Client: My target is a peroxiredoxin family protein from Cytophagales: MLADKRKITIHRRGQANVDGQTIQLSELKGKYTLIEFWASWCGPCRAFNPELVELYNDQGFEILGVSLDSNKEKWEKAIEKDGLTWPNVSDLKGDNNEAAMIYGVRDIPDNFLIDENGIIIDRFIRGEKLQMRLKQLFNEKDGL

My starting design is an 80-residue minibinder: DEEEAVYRAVESALREYFGEVRLEEPDEMERPPGYLFTFEAEGRTRPLLVYPKPEDTRETIKRKILDEVAASPPNAPLSV

Where do they meet?

Consultant: Around the target's Trp41 loop and the helix that follows, including Gly43, Arg46, Ala47 and Phe48. Its Lys74, Lys81 and Asp95 add charges nearby. The binder covers this site with three strands and some loops. Every structure and binding outcome here comes from computation, not experiment. Each mutant is compared with the template, meaning the best design so far.

Client: Is binding impaired by phenylalanine in place of Tyr51?

Consultant: No, it's predicted to be preserved. Tyr51, on the binder's third strand, only grazes the target's Gly43 and Pro44, and phenylalanine still brushes Pro44. The hydroxyl seems to add little. The template keeps its tyrosine.

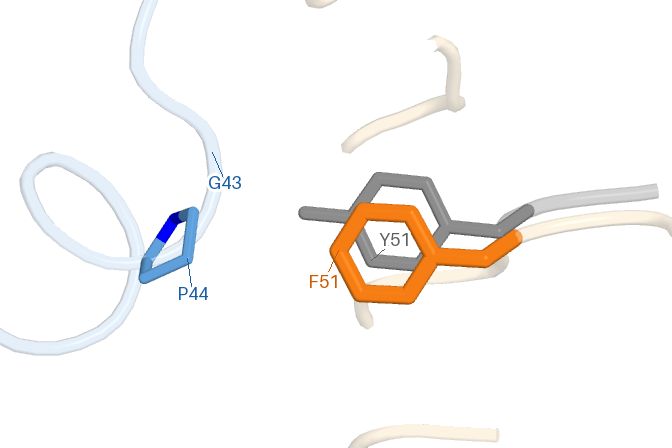
Phenylalanine in place of Tyr51 near the target's Gly43 and Pro44, with the old side chain gray, the new one orange and target residues blue. Dashes in these pictures mark polar contacts in a single prediction; a bond that most other predictions lack is treated as absent in the text.

Client: True or false: aspartate in place of Glu30, with isoleucine in place of Arg31, would favor binding.

Consultant: False; the pair is predicted to disfavor it strongly. Both loop residues lie against the target's Trp41, and Glu30 hydrogen-bonds to it backbone to backbone. Glu30 also forms a salt bridge with the target's Lys74, and Arg31 with its Asp95. The mutant has no reliable placement, and neither change can be blamed alone.

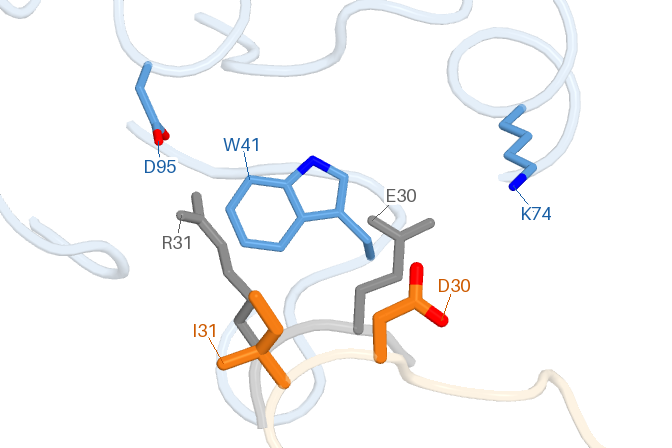
Aspartate in place of Glu30 and isoleucine in place of Arg31, with the target's Trp41, Lys74 and Asp95.

Client: Would arginine in place of Met29 be a gain or a loss?

Consultant: A large predicted loss. Met29, on the first strand, rests on the target's Trp41 and Gly43, and with arginine no dependable binding mode emerges. A flexible, nonpolar side chain probably suits that surface better than a long, charged one.

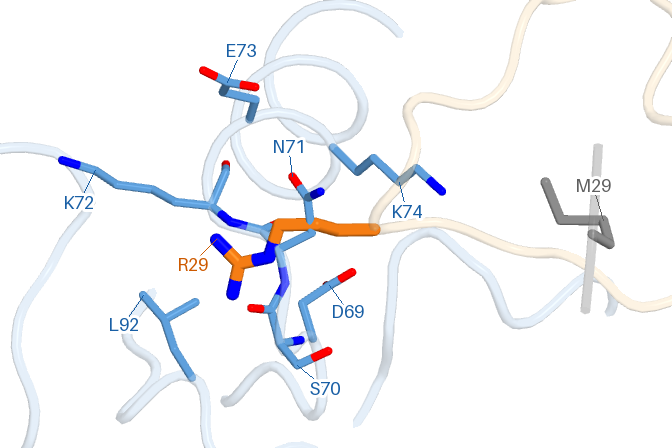
Arginine in place of Met29, overlaid on the template's pose, with target residues Asp69 to Lys74 and Leu92.

Client: Does the mutant with lysine in place of Leu49 hold the target more tightly?

Consultant: Seemingly not; its predicted grip loosens greatly, and its position becomes uncertain. Leu49, on the third strand, covers the target's Gly43 and Ala47. Those offer close nonpolar contact but no side chain to balance a charge.

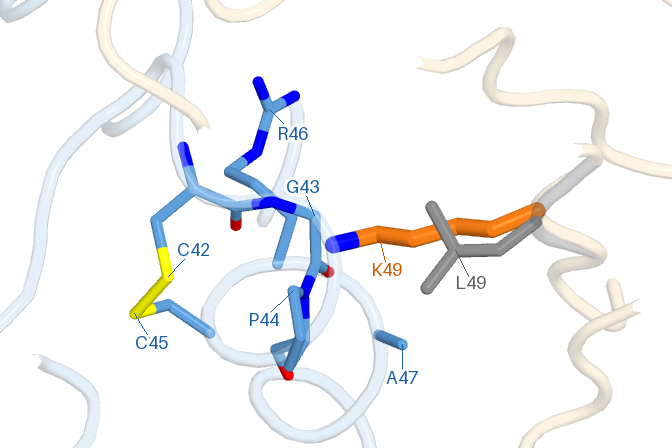
Lysine in place of Leu49, overlaid on the template's pose, with target residues Cys42 to Ala47.

Client: Is binding impaired by glycine in place of Leu49?

Consultant: Yes, it's predicted to be impaired, though less than with lysine. Glycine makes no lasting contact where leucine covered the target's Gly43 and Ala47. The binder's Pro32 now meets the target's Pro44, apparently without compensating. Leaving this spot empty seems to cost less than putting a charge there.

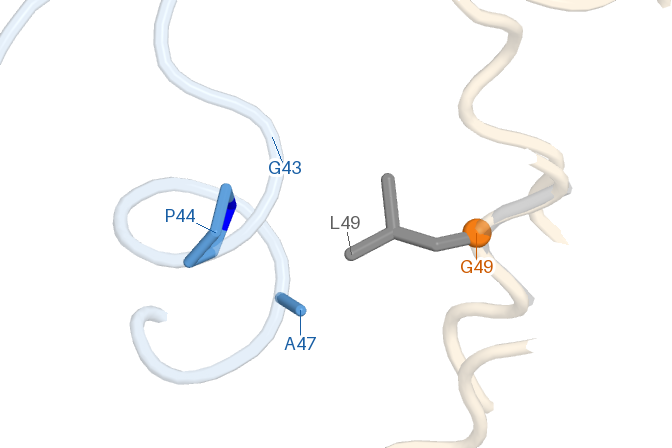
Glycine in place of Leu49, with the target's Gly43, Pro44 and Ala47.

Client: True or false: asparagine in place of Arg31, with valine in place of Leu36, would favor binding.

Consultant: False; predicted binding is about the same. Asparagine gives up arginine's contacts with the target's Trp41 and Asp95, while valine, on the second strand, still touches the target's Arg46. The binder's Glu30 also loses the target's Lys74, and its Pro47 loses the target's Ala47. The contacts don't explain why so much loss is tolerated. The template stays as it is.

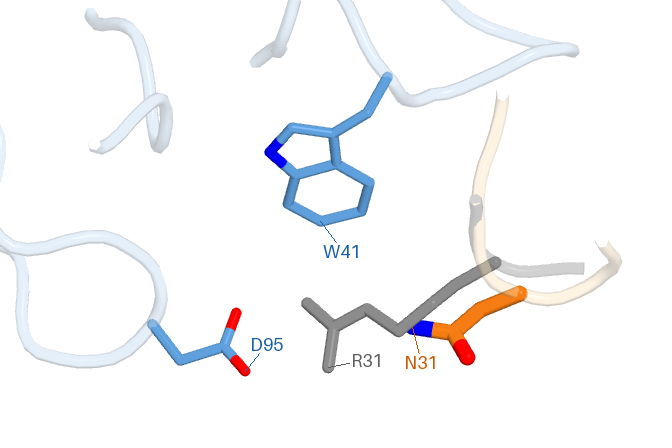
Asparagine in place of Arg31, with the target's Trp41 and Asp95.

Client: Would glycine in place of Glu30 be a gain or a loss?

Consultant: A heavy loss in the predictions, with no trustworthy pose. The previous mutant managed without the salt bridge to the target's Lys74, so that is an unlikely explanation. Glycine removes the side chain lying against the target's Trp41, and may loosen the loop that makes the backbone hydrogen bond.

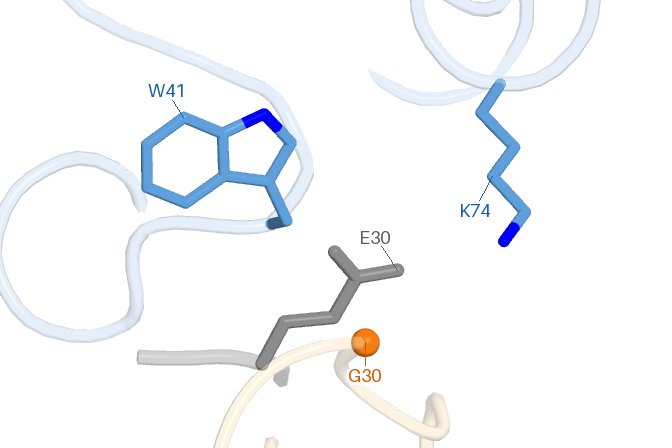
Glycine in place of Glu30, overlaid on the template's pose, with the target's Trp41 and Lys74.

Client: Does phenylalanine in place of Arg31 give a tighter hold?

Consultant: Seemingly not; the modelled grip loosens. The ring still lies against the target's Trp41, but the salt bridge to its Asp95 is gone. The asparagine mutant lost that too without harm, albeit alongside another change, so this loop position may simply prefer a polar residue.

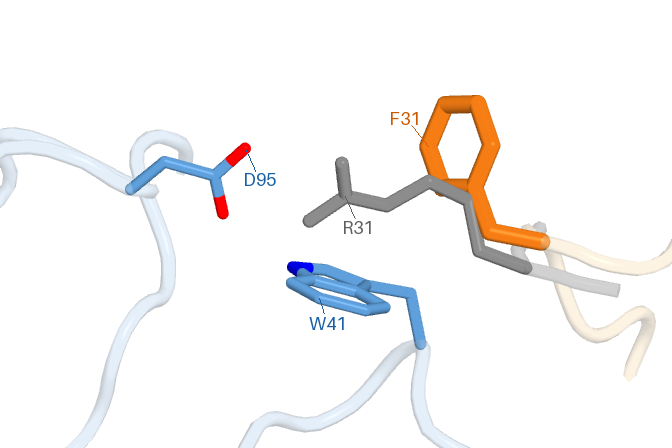
Phenylalanine in place of Arg31, with the target's Trp41 and Asp95.

Client: Is binding impaired by tyrosine in place of Pro47?

Consultant: Yes, it's predicted to be impaired. The binder's Pro47, on the third strand, sits against the target's Ala47, and the tyrosine mutant can't be placed with confidence. There may be too little room for a large ring.

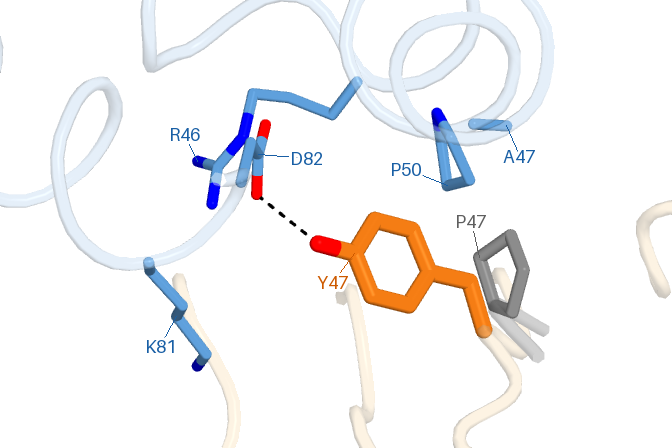
Tyrosine in place of the binder's Pro47, with the target's Arg46, Ala47, Pro50, Lys81 and Asp82.

Client: True or false: tryptophan in place of Met29 would favor binding.

Consultant: False; it's expected to disfavor binding sharply. Methionine's fit over the target's Trp41 and Gly43 gives way to an uncertain pose. Tryptophan is uncharged and largely nonpolar, so shape probably matters here as well as chemistry.

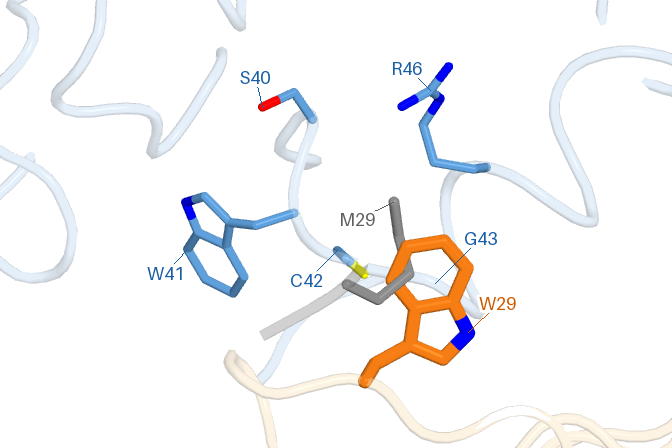
Tryptophan in place of Met29, with target residues Ser40 to Gly43 and Arg46.

Client: Would tyrosine in place of Thr38, with lysine in place of Thr45, be a gain or a loss?

Consultant: A large predicted gain, and this becomes the template. Thr38, on the second strand, barely reached the target's Lys81. Tyrosine lies against the target's Lys81 and Asp82, and hydrogen-bonds to Asp82 and the backbone of Arg46. Its ring supplies both reach and a polar tip. On the third strand, Thr45 had no stable contact, and lysine just skims the target's Lys81. The binder's Glu30 loses its salt bridge. The contacts point toward tyrosine, but the changes come together, so the credit can't be divided.

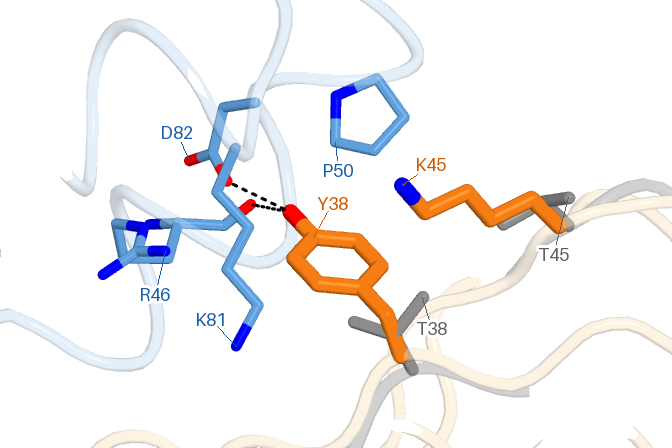
Tyrosine in place of Thr38 and lysine in place of Thr45, with the target's Arg46, Pro50, Lys81 and Asp82.

Client: Does the mutant with aspartate in place of Glu24 and tryptophan in place of Glu30 hold on more tightly?

Consultant: Seemingly not; its predicted grip is far looser, with no settled pose. Glu24, in a loop, only grazes the target's Lys81, whereas Glu30 is pressed and hydrogen-bonded to its Trp41. That makes tryptophan the likelier cause, though the pair doesn't prove it.

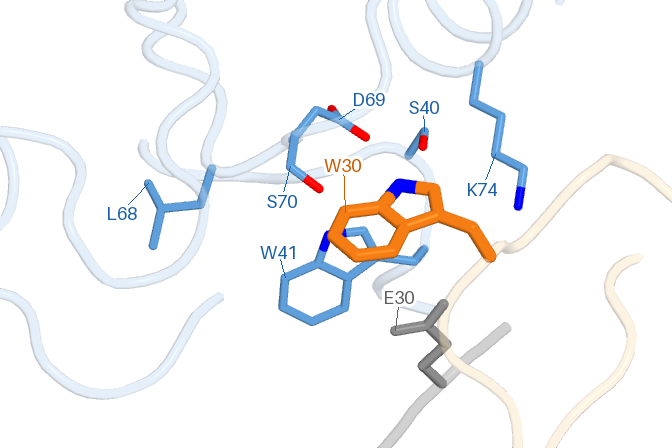
Tryptophan in place of Glu30, overlaid on the template's pose, with target residues including Ser40, Trp41 and Lys74.

Client: Is binding impaired by phenylalanine in place of Met29, with histidine in place of Tyr51?

Consultant: Yes, severely, by prediction, and the placement is unreliable. Tyr51 makes only glancing contact with the target's Gly43 and Pro44. I suspect another rigid ring fails to match methionine's fit on the target's Trp41 and Gly43, but histidine may contribute.

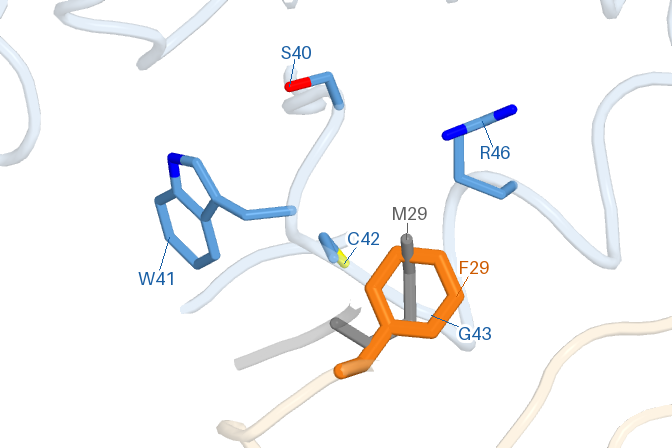
Phenylalanine in place of Met29, with target residues Ser40 to Gly43 and Arg46.

Client: True or false: glutamine in place of Glu24, with alanine in place of Met29, would favor binding.

Consultant: False; the pair is computed to disfavor it greatly, leaving no convincing pose. Alanine is probably too short to cover the target's Trp41 and Gly43 as methionine does. Glutamine also removes a negative charge near the target's Lys81, and the effects can't be separated.

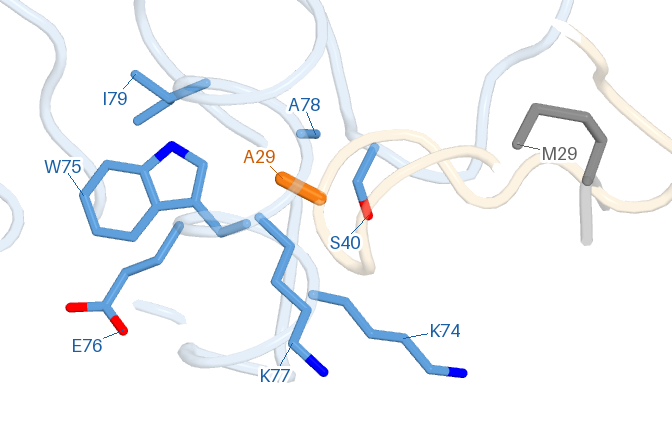
Alanine in place of Met29, overlaid on the template's pose, with the target's Ser40 and Lys74 to Ile79.

Client: Would alanine in place of Pro47 be a gain or a loss?

Consultant: A predicted gain, and it joins the template. Proline touched the target's Ala47 and Pro50; alanine keeps only Ala47. However, the binder's Lys45 now meets the target's Pro50, and its Leu49 reaches the target's Pro44. A small residue without proline's backbone constraint may let the strand settle closer, which also fits tyrosine's poor showing here.

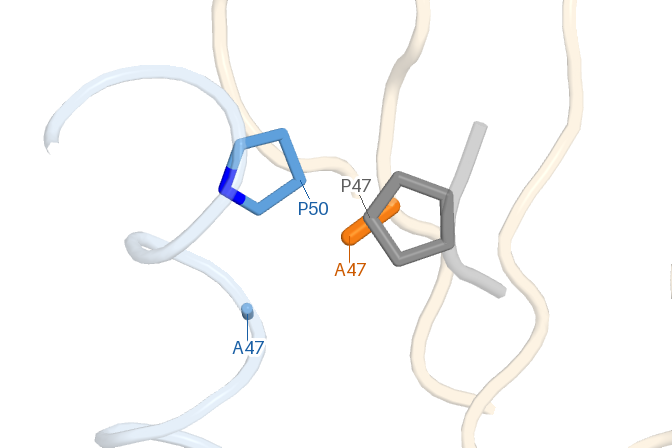
Alanine in place of the binder's Pro47, with the target's Ala47 and Pro50.

Client: Does tyrosine in place of Glu30 give a tighter hold?

Consultant: Seemingly not; the predicted grip loosens greatly. Tyrosine scarcely touches the target's Trp41, and the backbone hydrogen bond is lost. A new contact between the binder's Tyr38 and the target's Arg46 doesn't make up for it. With smaller and larger replacements both faring badly, glutamate may be what positions this loop against Trp41.

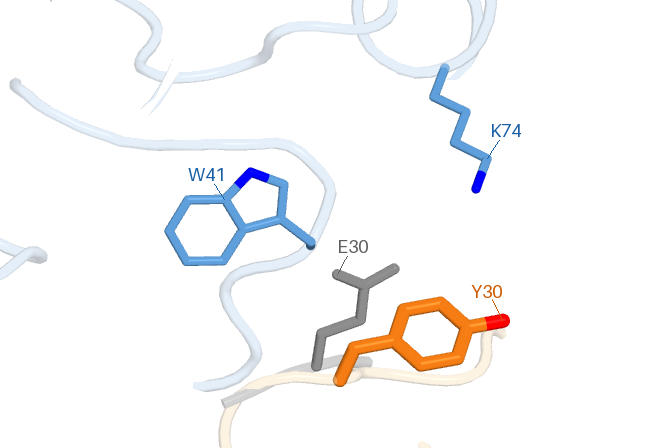
Tyrosine in place of Glu30, with the target's Trp41 and Lys74.

Client: Is binding impaired by arginine in place of Pro77?

Consultant: Yes, it's expected to be impaired. Both residues reach the target's Ala47 and Phe48 from a binder loop, so the contacts don't explain the drop. Proline's compact, rigid ring may suit that nonpolar patch better than a flexible, charged chain.

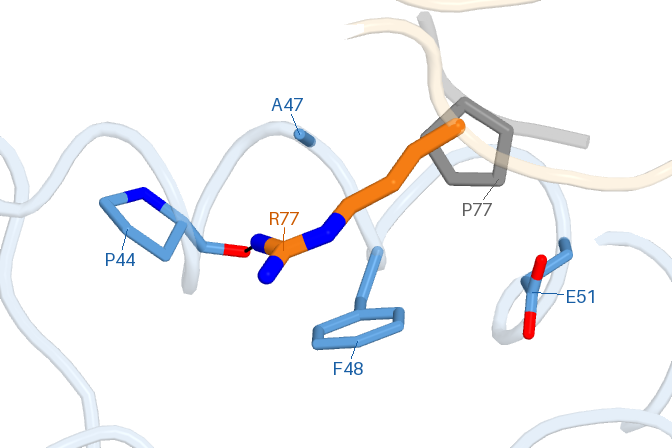
Arginine in place of Pro77, with the target's Pro44, Ala47, Phe48 and Glu51.

Client: True or false: serine in place of Lys45, with proline in place of the binder's Ala47, would favor binding.

Consultant: False; it's predicted to disfavor binding strongly. Lys45 lies on the target's Pro50 and hydrogen-bonds to the backbone of its Lys81, while serine keeps no steady contact. Proline touches the target's Ala47 and regains Pro50, but the binder's Leu49 loses the target's Pro44, and its Pro77 loses the target's Ala47. The drop is larger than the earlier gain from replacing proline, suggesting that lysine's reach matters too.

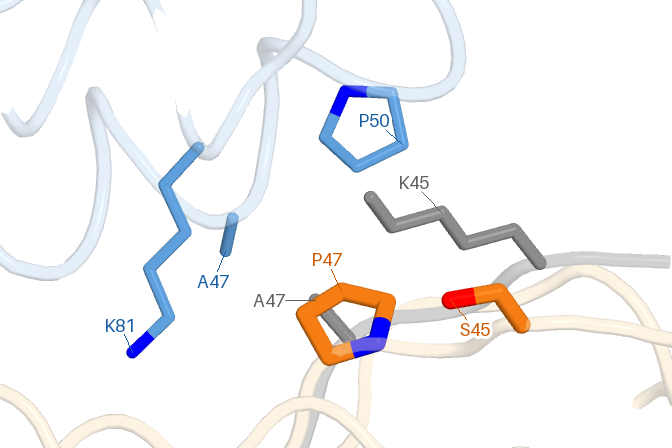
Proline in place of the binder's Ala47 and serine in place of Lys45, with the target's Ala47, Pro50 and Lys81.

Client: Which design is best overall?

Consultant: The one carrying Tyr38, Lys45 and Ala47. It's predicted to bind far better than the start, with a confidently modelled interface: DEEEAVYRAVESALREYFGEVRLEEPDEMERPPGYLFYFEAEGRKRALLVYPKPEDTRETIKRKILDEVAASPPNAPLSV

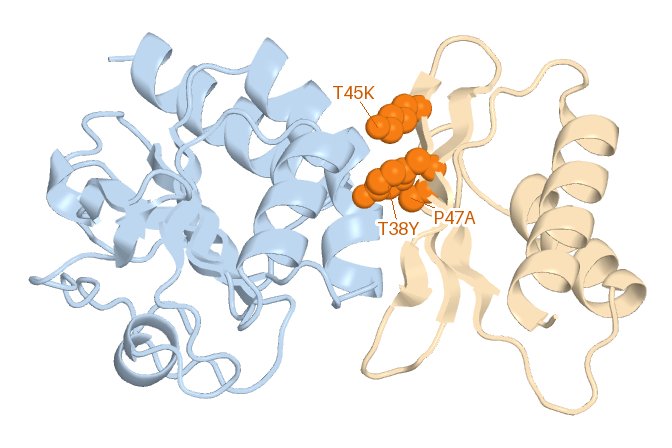
The whole final complex, with the target pale blue, the binder pale orange and side chains that differ from the start as orange spheres.

Client: So what does this target want from a binder?

Consultant: The predictions favor Met29 and Glu30 against the target's Trp41, with the backbone hydrogen bond intact. Every mutant altering either fares far worse. Along the target's helix, they favor nonpolar Leu49 over Gly43, Pro44 and Ala47, a small alanine at binder position 47, and Pro77 beside the target's Phe48.

Toward the target's Pro50, Lys81 and Asp82, they favor long side chains that both pack and hydrogen-bond, as Tyr38 and Lys45 do. The binder's Asp27 forms salt bridges with the target's Arg46 and Lys81, though no mutant tests it. The bridges to the target's Lys74 and Asp95 look dispensable, as does the hydroxyl of the binder's Tyr51.

On the binder, the predictions argue against aromatic rings at positions 29, 30, 31 and 47, positive charges at 29, 49 and 77, and glycine at 30 or 49.